Interviewer: The design is a 71-residue minibinder against acyl carrier protein from Heyndrickxia.

The target sequence is: MELMMMRETISKENIRERVRDIVLNDFDDDPSEIKDDTLFVDDLGADWIDLSELAVELSDEFDLDIEEDEINKLVSIEKATDYIYEKQRKCREHLAIKLPRILEMRKQNKARG

The starting binder is: SLLNDPGYTPEERKILREIQEAQSFFFNFLKYVKKNGDPGKLAELVDRVRGLMRAELKDLHRQLAEARAKR

The two are predicted to dock like this:
């Protein structure tokens, strides 16, 4: 059971560093020229192709399902970090609401027998 | 709808829809490739599709800029 992973809090700084590592691997620019607020499109010349690939890599790294219409939120390391942090927070809140119902259904199924 | 948007002509709306369709195709293609998990076998295919889609999107954006310049 993966409940232990759901209880762990991932710091926003941990998310930022992992996002930075992916971005630095994807762009050929000098790492010293890429700051947290550097804009992928306006400053680094990224196009939709580049952003789509970044979105898929971030989805895999953080076990998220980034939707197509959310790709335009991933405009810098800072904004991608904010998006991932908030998405993970919402996922944990949703599970916390859903878990008591799941456990109640398990009790009912065992009673029926 | 795009047809009711007074900021775009019918020609511009057609080009914008083509851009959206190309973008959606590429993103869904990437998600499909990532799920298969065979990077060596699929890397050449991804490179070819990336090149083709980048060229198509670049041309569509050029067409959109030309359509807007006609106003």
């Amino acid at each position: 059971m993966e409940l232990m992973m759901m209880r762990e809090t991932i710091s926003k700084e941990n998310i930022r560093e992992r996002v930075r590592d992916i971005v630095l691997n994807d762009f050929d620019d000098d790492p010293s020229e890429i700051k947290d607020d550097t804009l992928f499109v306006d400053d680094l010349g990224a196009d939709w192709i580049d952003l789509s690939e970044l979105a898929v890599e971030l989805s895999d790294e953080f076990d998220l399902d980034i939707e197509e219409d959310e790709i335009n939120k991933l405009v810098s390391i800072e904004k991608a970090t904010d998006y991932i942090y908030e998405k993970q927070r919402k996922c944990r809140e949703h599970l916390a609401i859903k878990l008591p119902r799941i456990l109640e259904m398990r009790k009912q199924n065992k009673a029926r027998g | 709808s795009l047809l009711n948007d007074p900021g775009y002509t019918p020609e511009e709306r057609k080009i914008l829809r083509e851009i959206q369709e190309a973008q959606s195709f590429f993103f869904n293609f990437l998600k499909y490739v990532k799920k298969n998990g065979d990077p060596g076998k699929l890397a050449e295919l991804v490179d070819r599709v990336r090149g083709l889609m980048r060229a198509e999107l670049k041309d569509l954006h050029r067409q959109l800029a030309e359509a807007r310049a006609k106003r």

How does it sit?

Designer: Every structure and binding effect here comes from computer models, not measurements. On the binder's first helix, F26, F27 and L30 cover a patch formed by target I49, S52, E53, V56, E67, E68 and I71. On its second helix, R50 forms a salt bridge with target E53, and R54 pairs with target D47 and D50. Each variant edits the template, meaning the best binder so far.

Interviewer: In the second helix, L52 has no steady target contact and M53 grazes target I49. Is predicted binding enhanced by L52E+M53T?

Designer: Yes, enhanced, and this becomes the template. T53 rests against target I49, while E52 finds no partner. The short, branched threonine may fit better there, though neither edit is tested alone.

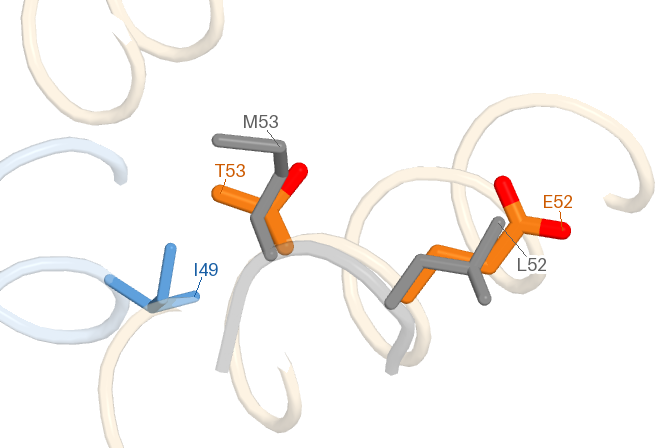
L52E+M53T near target I49, with old side chains gray, new ones orange and target residues blue. Throughout, dashed lines are the polar contacts of just the one model drawn; some don't hold up in repeat predictions, and the text doesn't count them.

Interviewer: S24 hydrogen-bonds to target E68, and F27 lies against target S52, V56, E68 and I71. Would ordering S24N+F27S give me a better binder?

Designer: No, a far worse one is predicted. N24 touches target E68 without the hydrogen bond, and S27 only brushes the surface. Serine is probably too small to replace the ring.

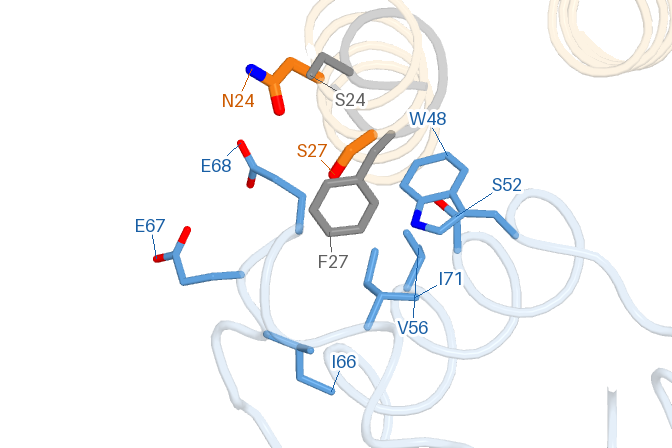
S24N+F27S with target W48, S52, V56, E68 and I71.

Interviewer: Would F27L+R50M, changing that ring and the arginine paired with target E53, help or hurt?

Designer: It is expected to hurt. L27 reaches target E67, E68 and I71 but not S52 or V56. M50 still meets target I49 and E53 but cannot form the salt bridge. Either loss could matter.

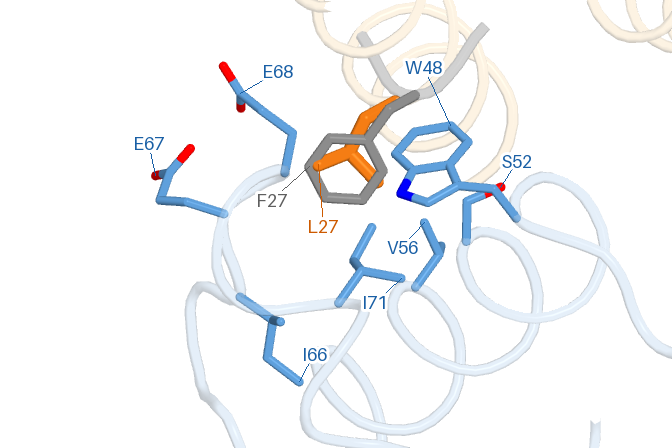
F27L with target S52, V56, E67, E68 and I71.

Interviewer: F26 contacts target I49, S52 and E53, beside F27's patch, and R54 pairs with target D47 and D50. Does F26M+F27I+R54E sacrifice binding strength?

Designer: Yes, predicted strength falls sharply, and no reliable bound arrangement emerges. Removing both rings while facing two aspartates with a glutamate plausibly spoils both shape and charge.

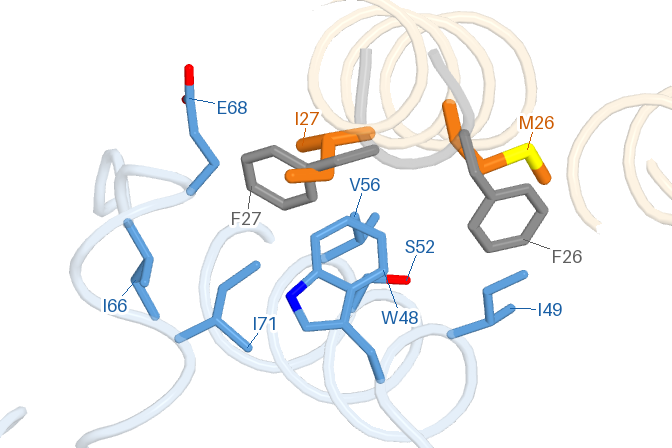
F26M+F27I with target W48, I49, S52, V56 and I71.

Interviewer: S24 bonds to target E68, and K34 leans on target V56 and D60. Would S24R+K34N strengthen the grip?

Designer: No, modelled binding stays roughly where it was, so the template stands. R24 makes a salt bridge to target E68, and N34 touches target V56 and hydrogen-bonds to D60. These may be even trades among polar contacts.

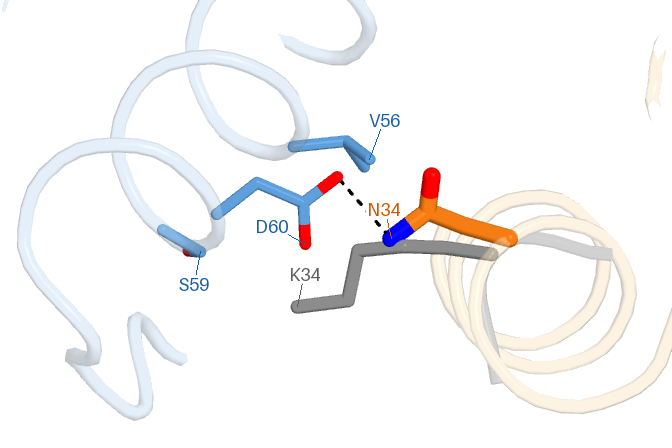
K34N with target V56, S59 and D60.

Interviewer: Q20 skims target E68, while F27 and K34 share target V56. Is binding enhanced by Q20L+F27N+K34R?

Designer: No, it is diminished in the prediction. L20 has no lasting contact, N27 hydrogen-bonds to target S52, and R34 adds a salt bridge to target D60. Those bonds apparently cannot repay the ring's lost packing.

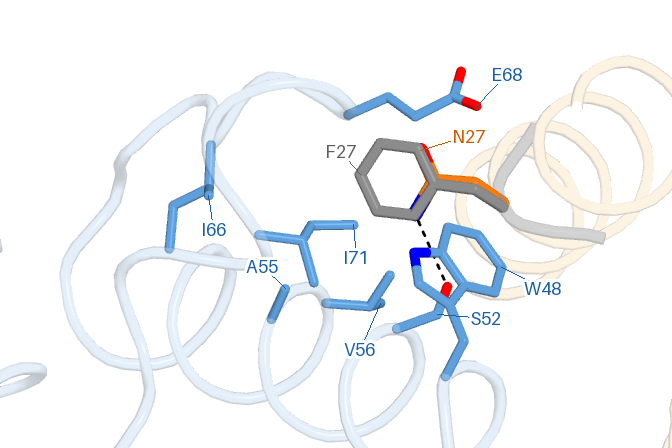
F27N with target S52, V56, E68 and I71.

Interviewer: Q23 rests on target W48, and F27 spans target S52 to I71. Would ordering Q23F+F27R get me a better binder?

Designer: No, a much worse one by computation, with no trustworthy placement on the target. A charge beside target V56 and I71 may be costly, though Q23F could contribute.

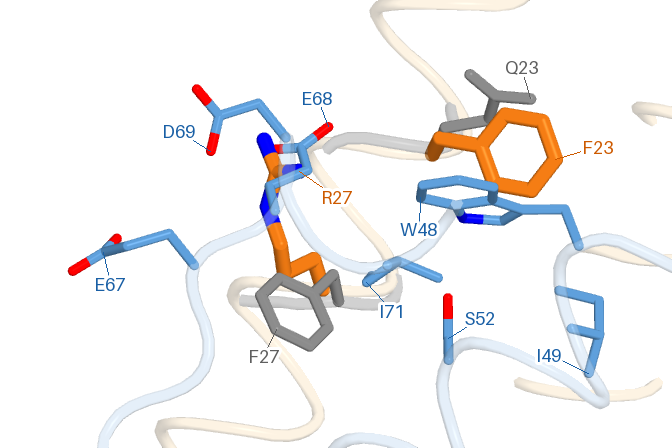
Q23F+F27R laid onto the template's pose, with target W48, S52, E68 and I71.

Interviewer: L30 touches target S52, E53 and V56; K34, target V56 and D60; and L57, target W48 and I49. Would L30I+K34S+L57F help or hurt?

Designer: Neither, really, as modelled. I30 loses target V56, S34 hydrogen-bonds to target D60, and F57 keeps the leucine's partners. These positions seem to have some latitude.

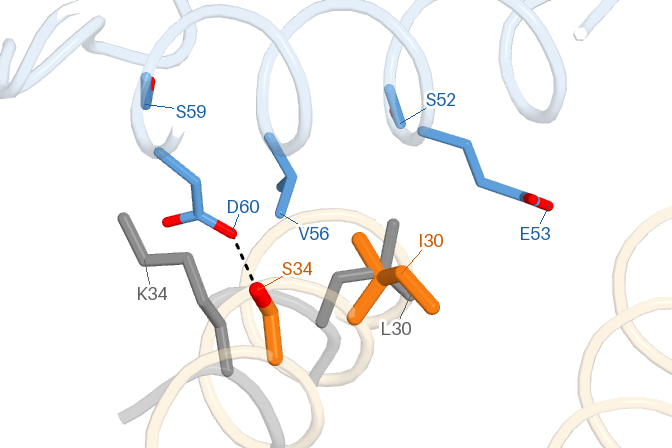
L30I+K34S with target S52, E53, V56 and D60.

Interviewer: K14 in the first helix and K41 and E56 in the second have no steady target contact. Does K14A+K41R+E56R sacrifice strength?

Designer: No, predicted strength improves, making this the template. The new residues have no steady partners either, so contacts don't explain it. A more positive net charge might suit this acidic target surface.

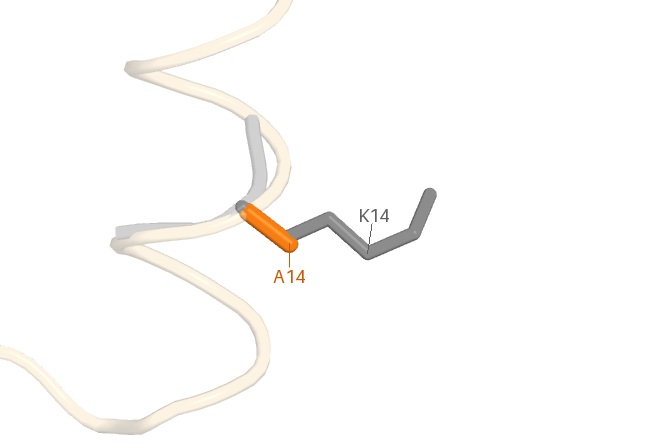
K14A, with no target residue near enough to draw.

Interviewer: F27 sits on its patch around target V56 and I71, while K31 only grazes target V56, D65, I66 and E67. Would F27Y+K31T strengthen the grip?

Designer: No, computed binding is about level, and the edits are not kept. Y27 retains most of the packing and hydrogen-bonds to the backbone of target I66, while T31 skims target V56. Keeping an aromatic ring is probably what matters.

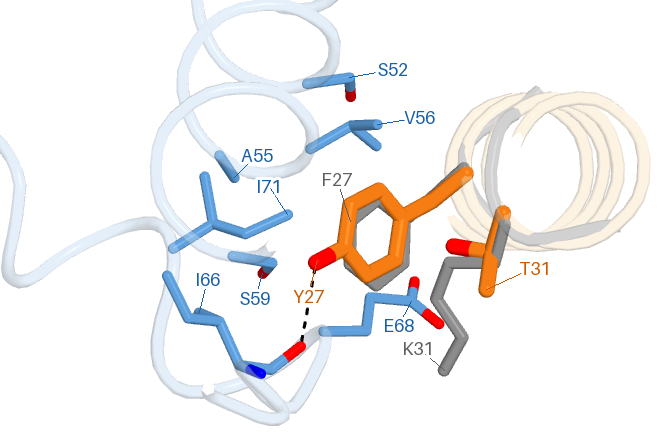
F27Y+K31T with target S52, A55, V56, I66 and I71.

Interviewer: K34 lies against target V56 and D60, and R50 meets target I49 and pairs with E53. Is binding enhanced by K34R+R50L?

Designer: No, predicted binding is greatly diminished. R34 gains a salt bridge to target D60, but both L50 and F26 lose target E53. A bridge elsewhere seems no substitute for the one R50 makes.

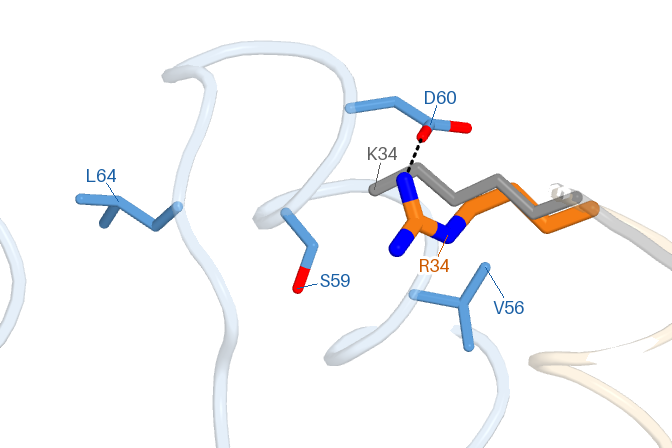
K34R with target V56, S59, D60 and L64.

Interviewer: Take the same two residues, beside target D60 and E53. Would ordering K34Y+R50Y give me a better binder?

Designer: No, expect a far worse one. Y34 lies against target V56, E57 and D60. Y50 hydrogen-bonds to target E53, which F26 again loses. This suggests position 50 needs its charge, although it is never edited alone.

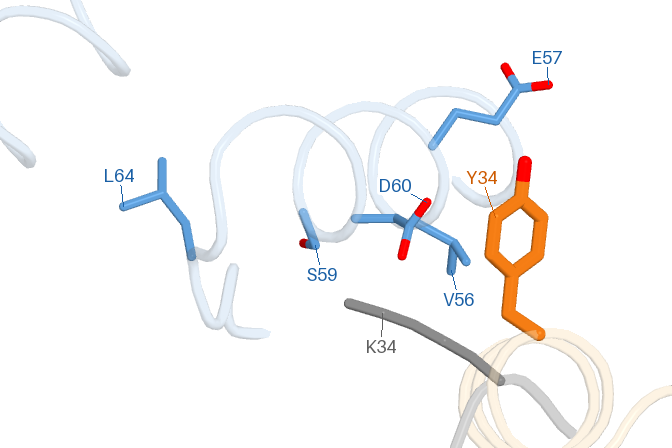
K34Y with target V56, E57 and D60.

Interviewer: E21 in the first helix and N36 in the loop lack steady contacts, while K34 touches target V56 and D60. Would E21P+K34A+N36Q help or hurt?

Designer: It is predicted to help, and becomes the template. A34 just brushes target V56, and P21 and Q36 have no partners. K31 now forms a salt bridge with target D65, while L57 loses target I49. That bridge may contribute, but no single edit can take the credit.

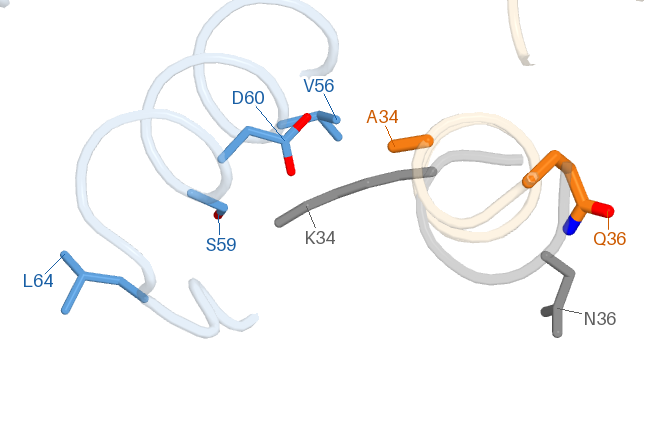
K34A+N36Q with target V56, S59, D60 and L64.

Interviewer: A34 grazes target V56, while N4 and K70, near the binder's ends, hold no target contact. Does N4D+A34E+K70R sacrifice strength?

Designer: Yes, a great deal of modelled strength. The binder sits differently, and none of the new residues makes a steady contact. Added negative charge may be unwelcome, but the contacts leave the cause open.

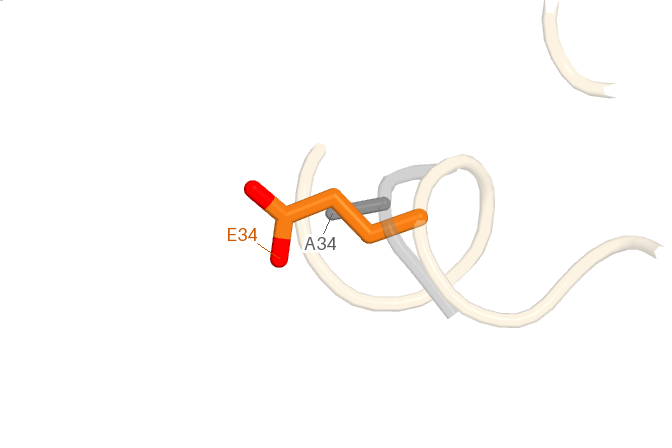
A34E, with the old binder laid onto the new pose and no target residue near enough to draw.

Interviewer: K58 and H61 in the second helix have no steady partners, and A34 still skims target V56. Would A34E+K58R+H61E strengthen the grip?

Designer: No, predicted binding hardly moves, and the template stays. E34 touches target V56 but nears the like charge of D60, R58 pairs with target D47, and E61 stays free. Attraction may offset repulsion, so A34E does not always bring a large loss.

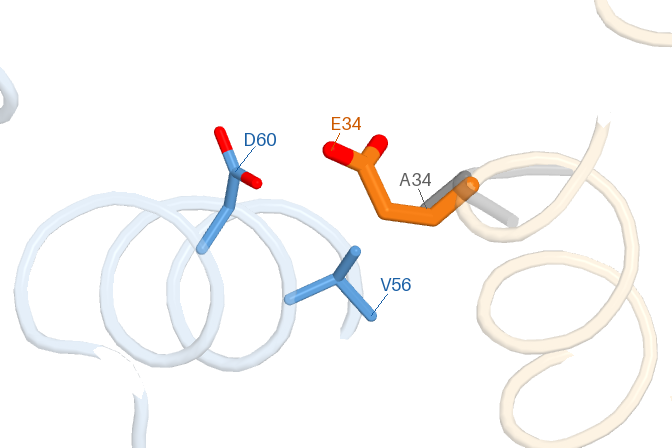
A34E with target V56 and D60.

Interviewer: E18 and A22 in the first helix and Q36 in the loop make no lasting target contact. Is binding enhanced by E18R+A22P+Q36S?

Designer: No, computed binding is severely diminished, with no dependable pose to inspect. Proline at 22 may distort the helix just ahead of its binding residues, even though the template tolerates one at 21.

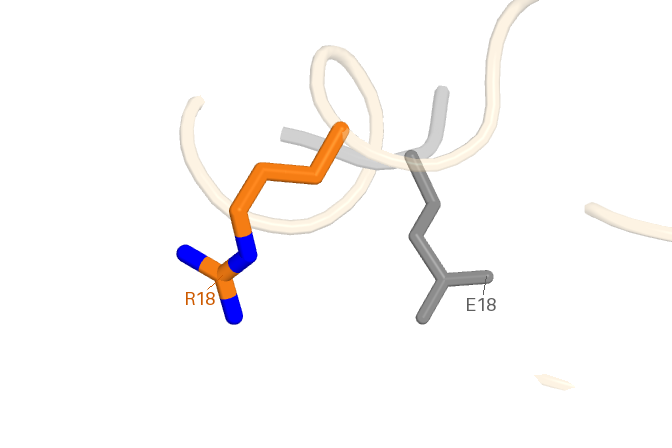
E18R laid onto the template's pose, with no target residue near enough to draw.

Interviewer: Q23 contacts target W48; F26, target I49, S52 and E53; and T53, target I49. Would ordering Q23N+F26V+T53L give me a better binder?

Designer: No, a worse one is predicted. N23 keeps its contacts, but V26 reaches only target W48 and I49, and L53 scarcely meets I49. Thinner packing is the likely cost.

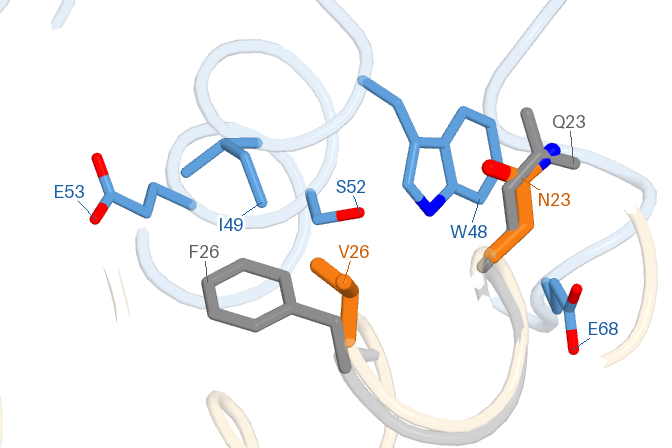
Q23N+F26V with target W48, I49, S52 and E53.

Interviewer: F27 covers target V56 and I71, K31 pairs with target D65, and R54 with target D47 and D50. Would F27N+K31L+R54L help or hurt?

Designer: Hurt badly, by prediction, leaving no convincing complex. Losing the ring along with those salt bridges probably removes too much of the interface.

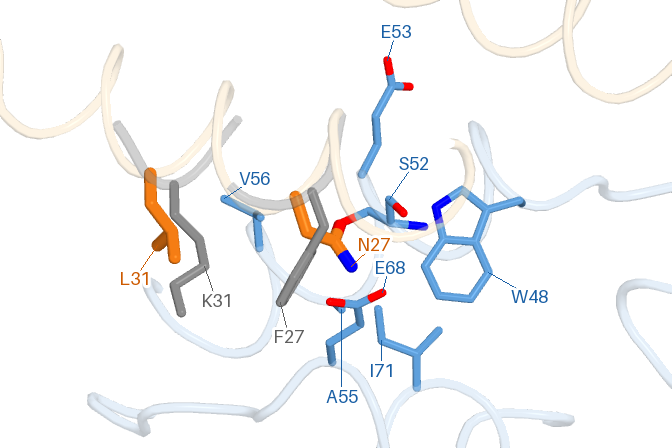
F27N+K31L laid onto the template's pose, with target S52, V56, E68 and I71.

Interviewer: Which design comes out best overall?

Designer: The one combining L52E+M53T, K14A+K41R+E56R and E21P+K34A+N36Q. It is predicted to bind far better than the start, with a confidently modelled interface.

Its sequence is: SLLNDPGYTPEERAILREIQPAQSFFFNFLKYVAKQGDPGRLAELVDRVRGETRARLKDLHRQLAEARAKR

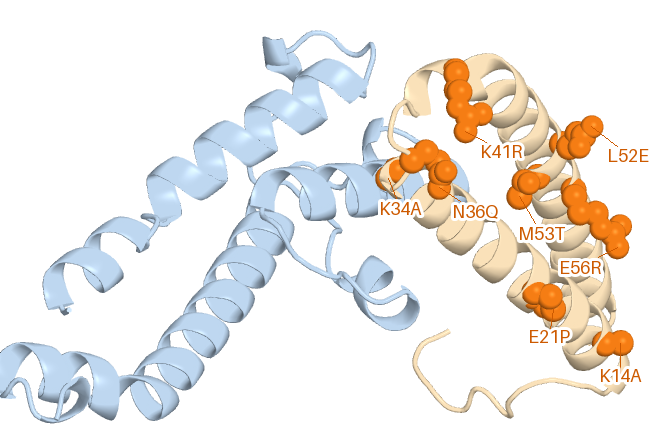
The final complex, with the target pale blue, the binder pale orange and side chains that differ from the start as orange spheres.

Interviewer: What does this target want from a binder?

Designer: The predictions favor an aromatic core flanked by positive charges. On the first helix, that means phenylalanine or tyrosine at 27 over target S52, V56, E68 and I71, phenylalanine at 26 over target I49, S52 and E53, and leucine or isoleucine at 30. On the second, they favor arginine at 50 for target E53 and at 54 for target D47 and D50.

Around that core, binder Q23 and L57 meet target W48, T53 meets target I49, S24 bonds to target E68, and K31 pairs with target D65. Position 34 can be small, and an extra polar bond at the rim is no guarantee of a gain.

Because the edits come in groups, these preferences are inferences. The predictions argue against non-aromatic residues at 26 or 27, against removing the positive charge at 50 or 54, and probably against proline at 22.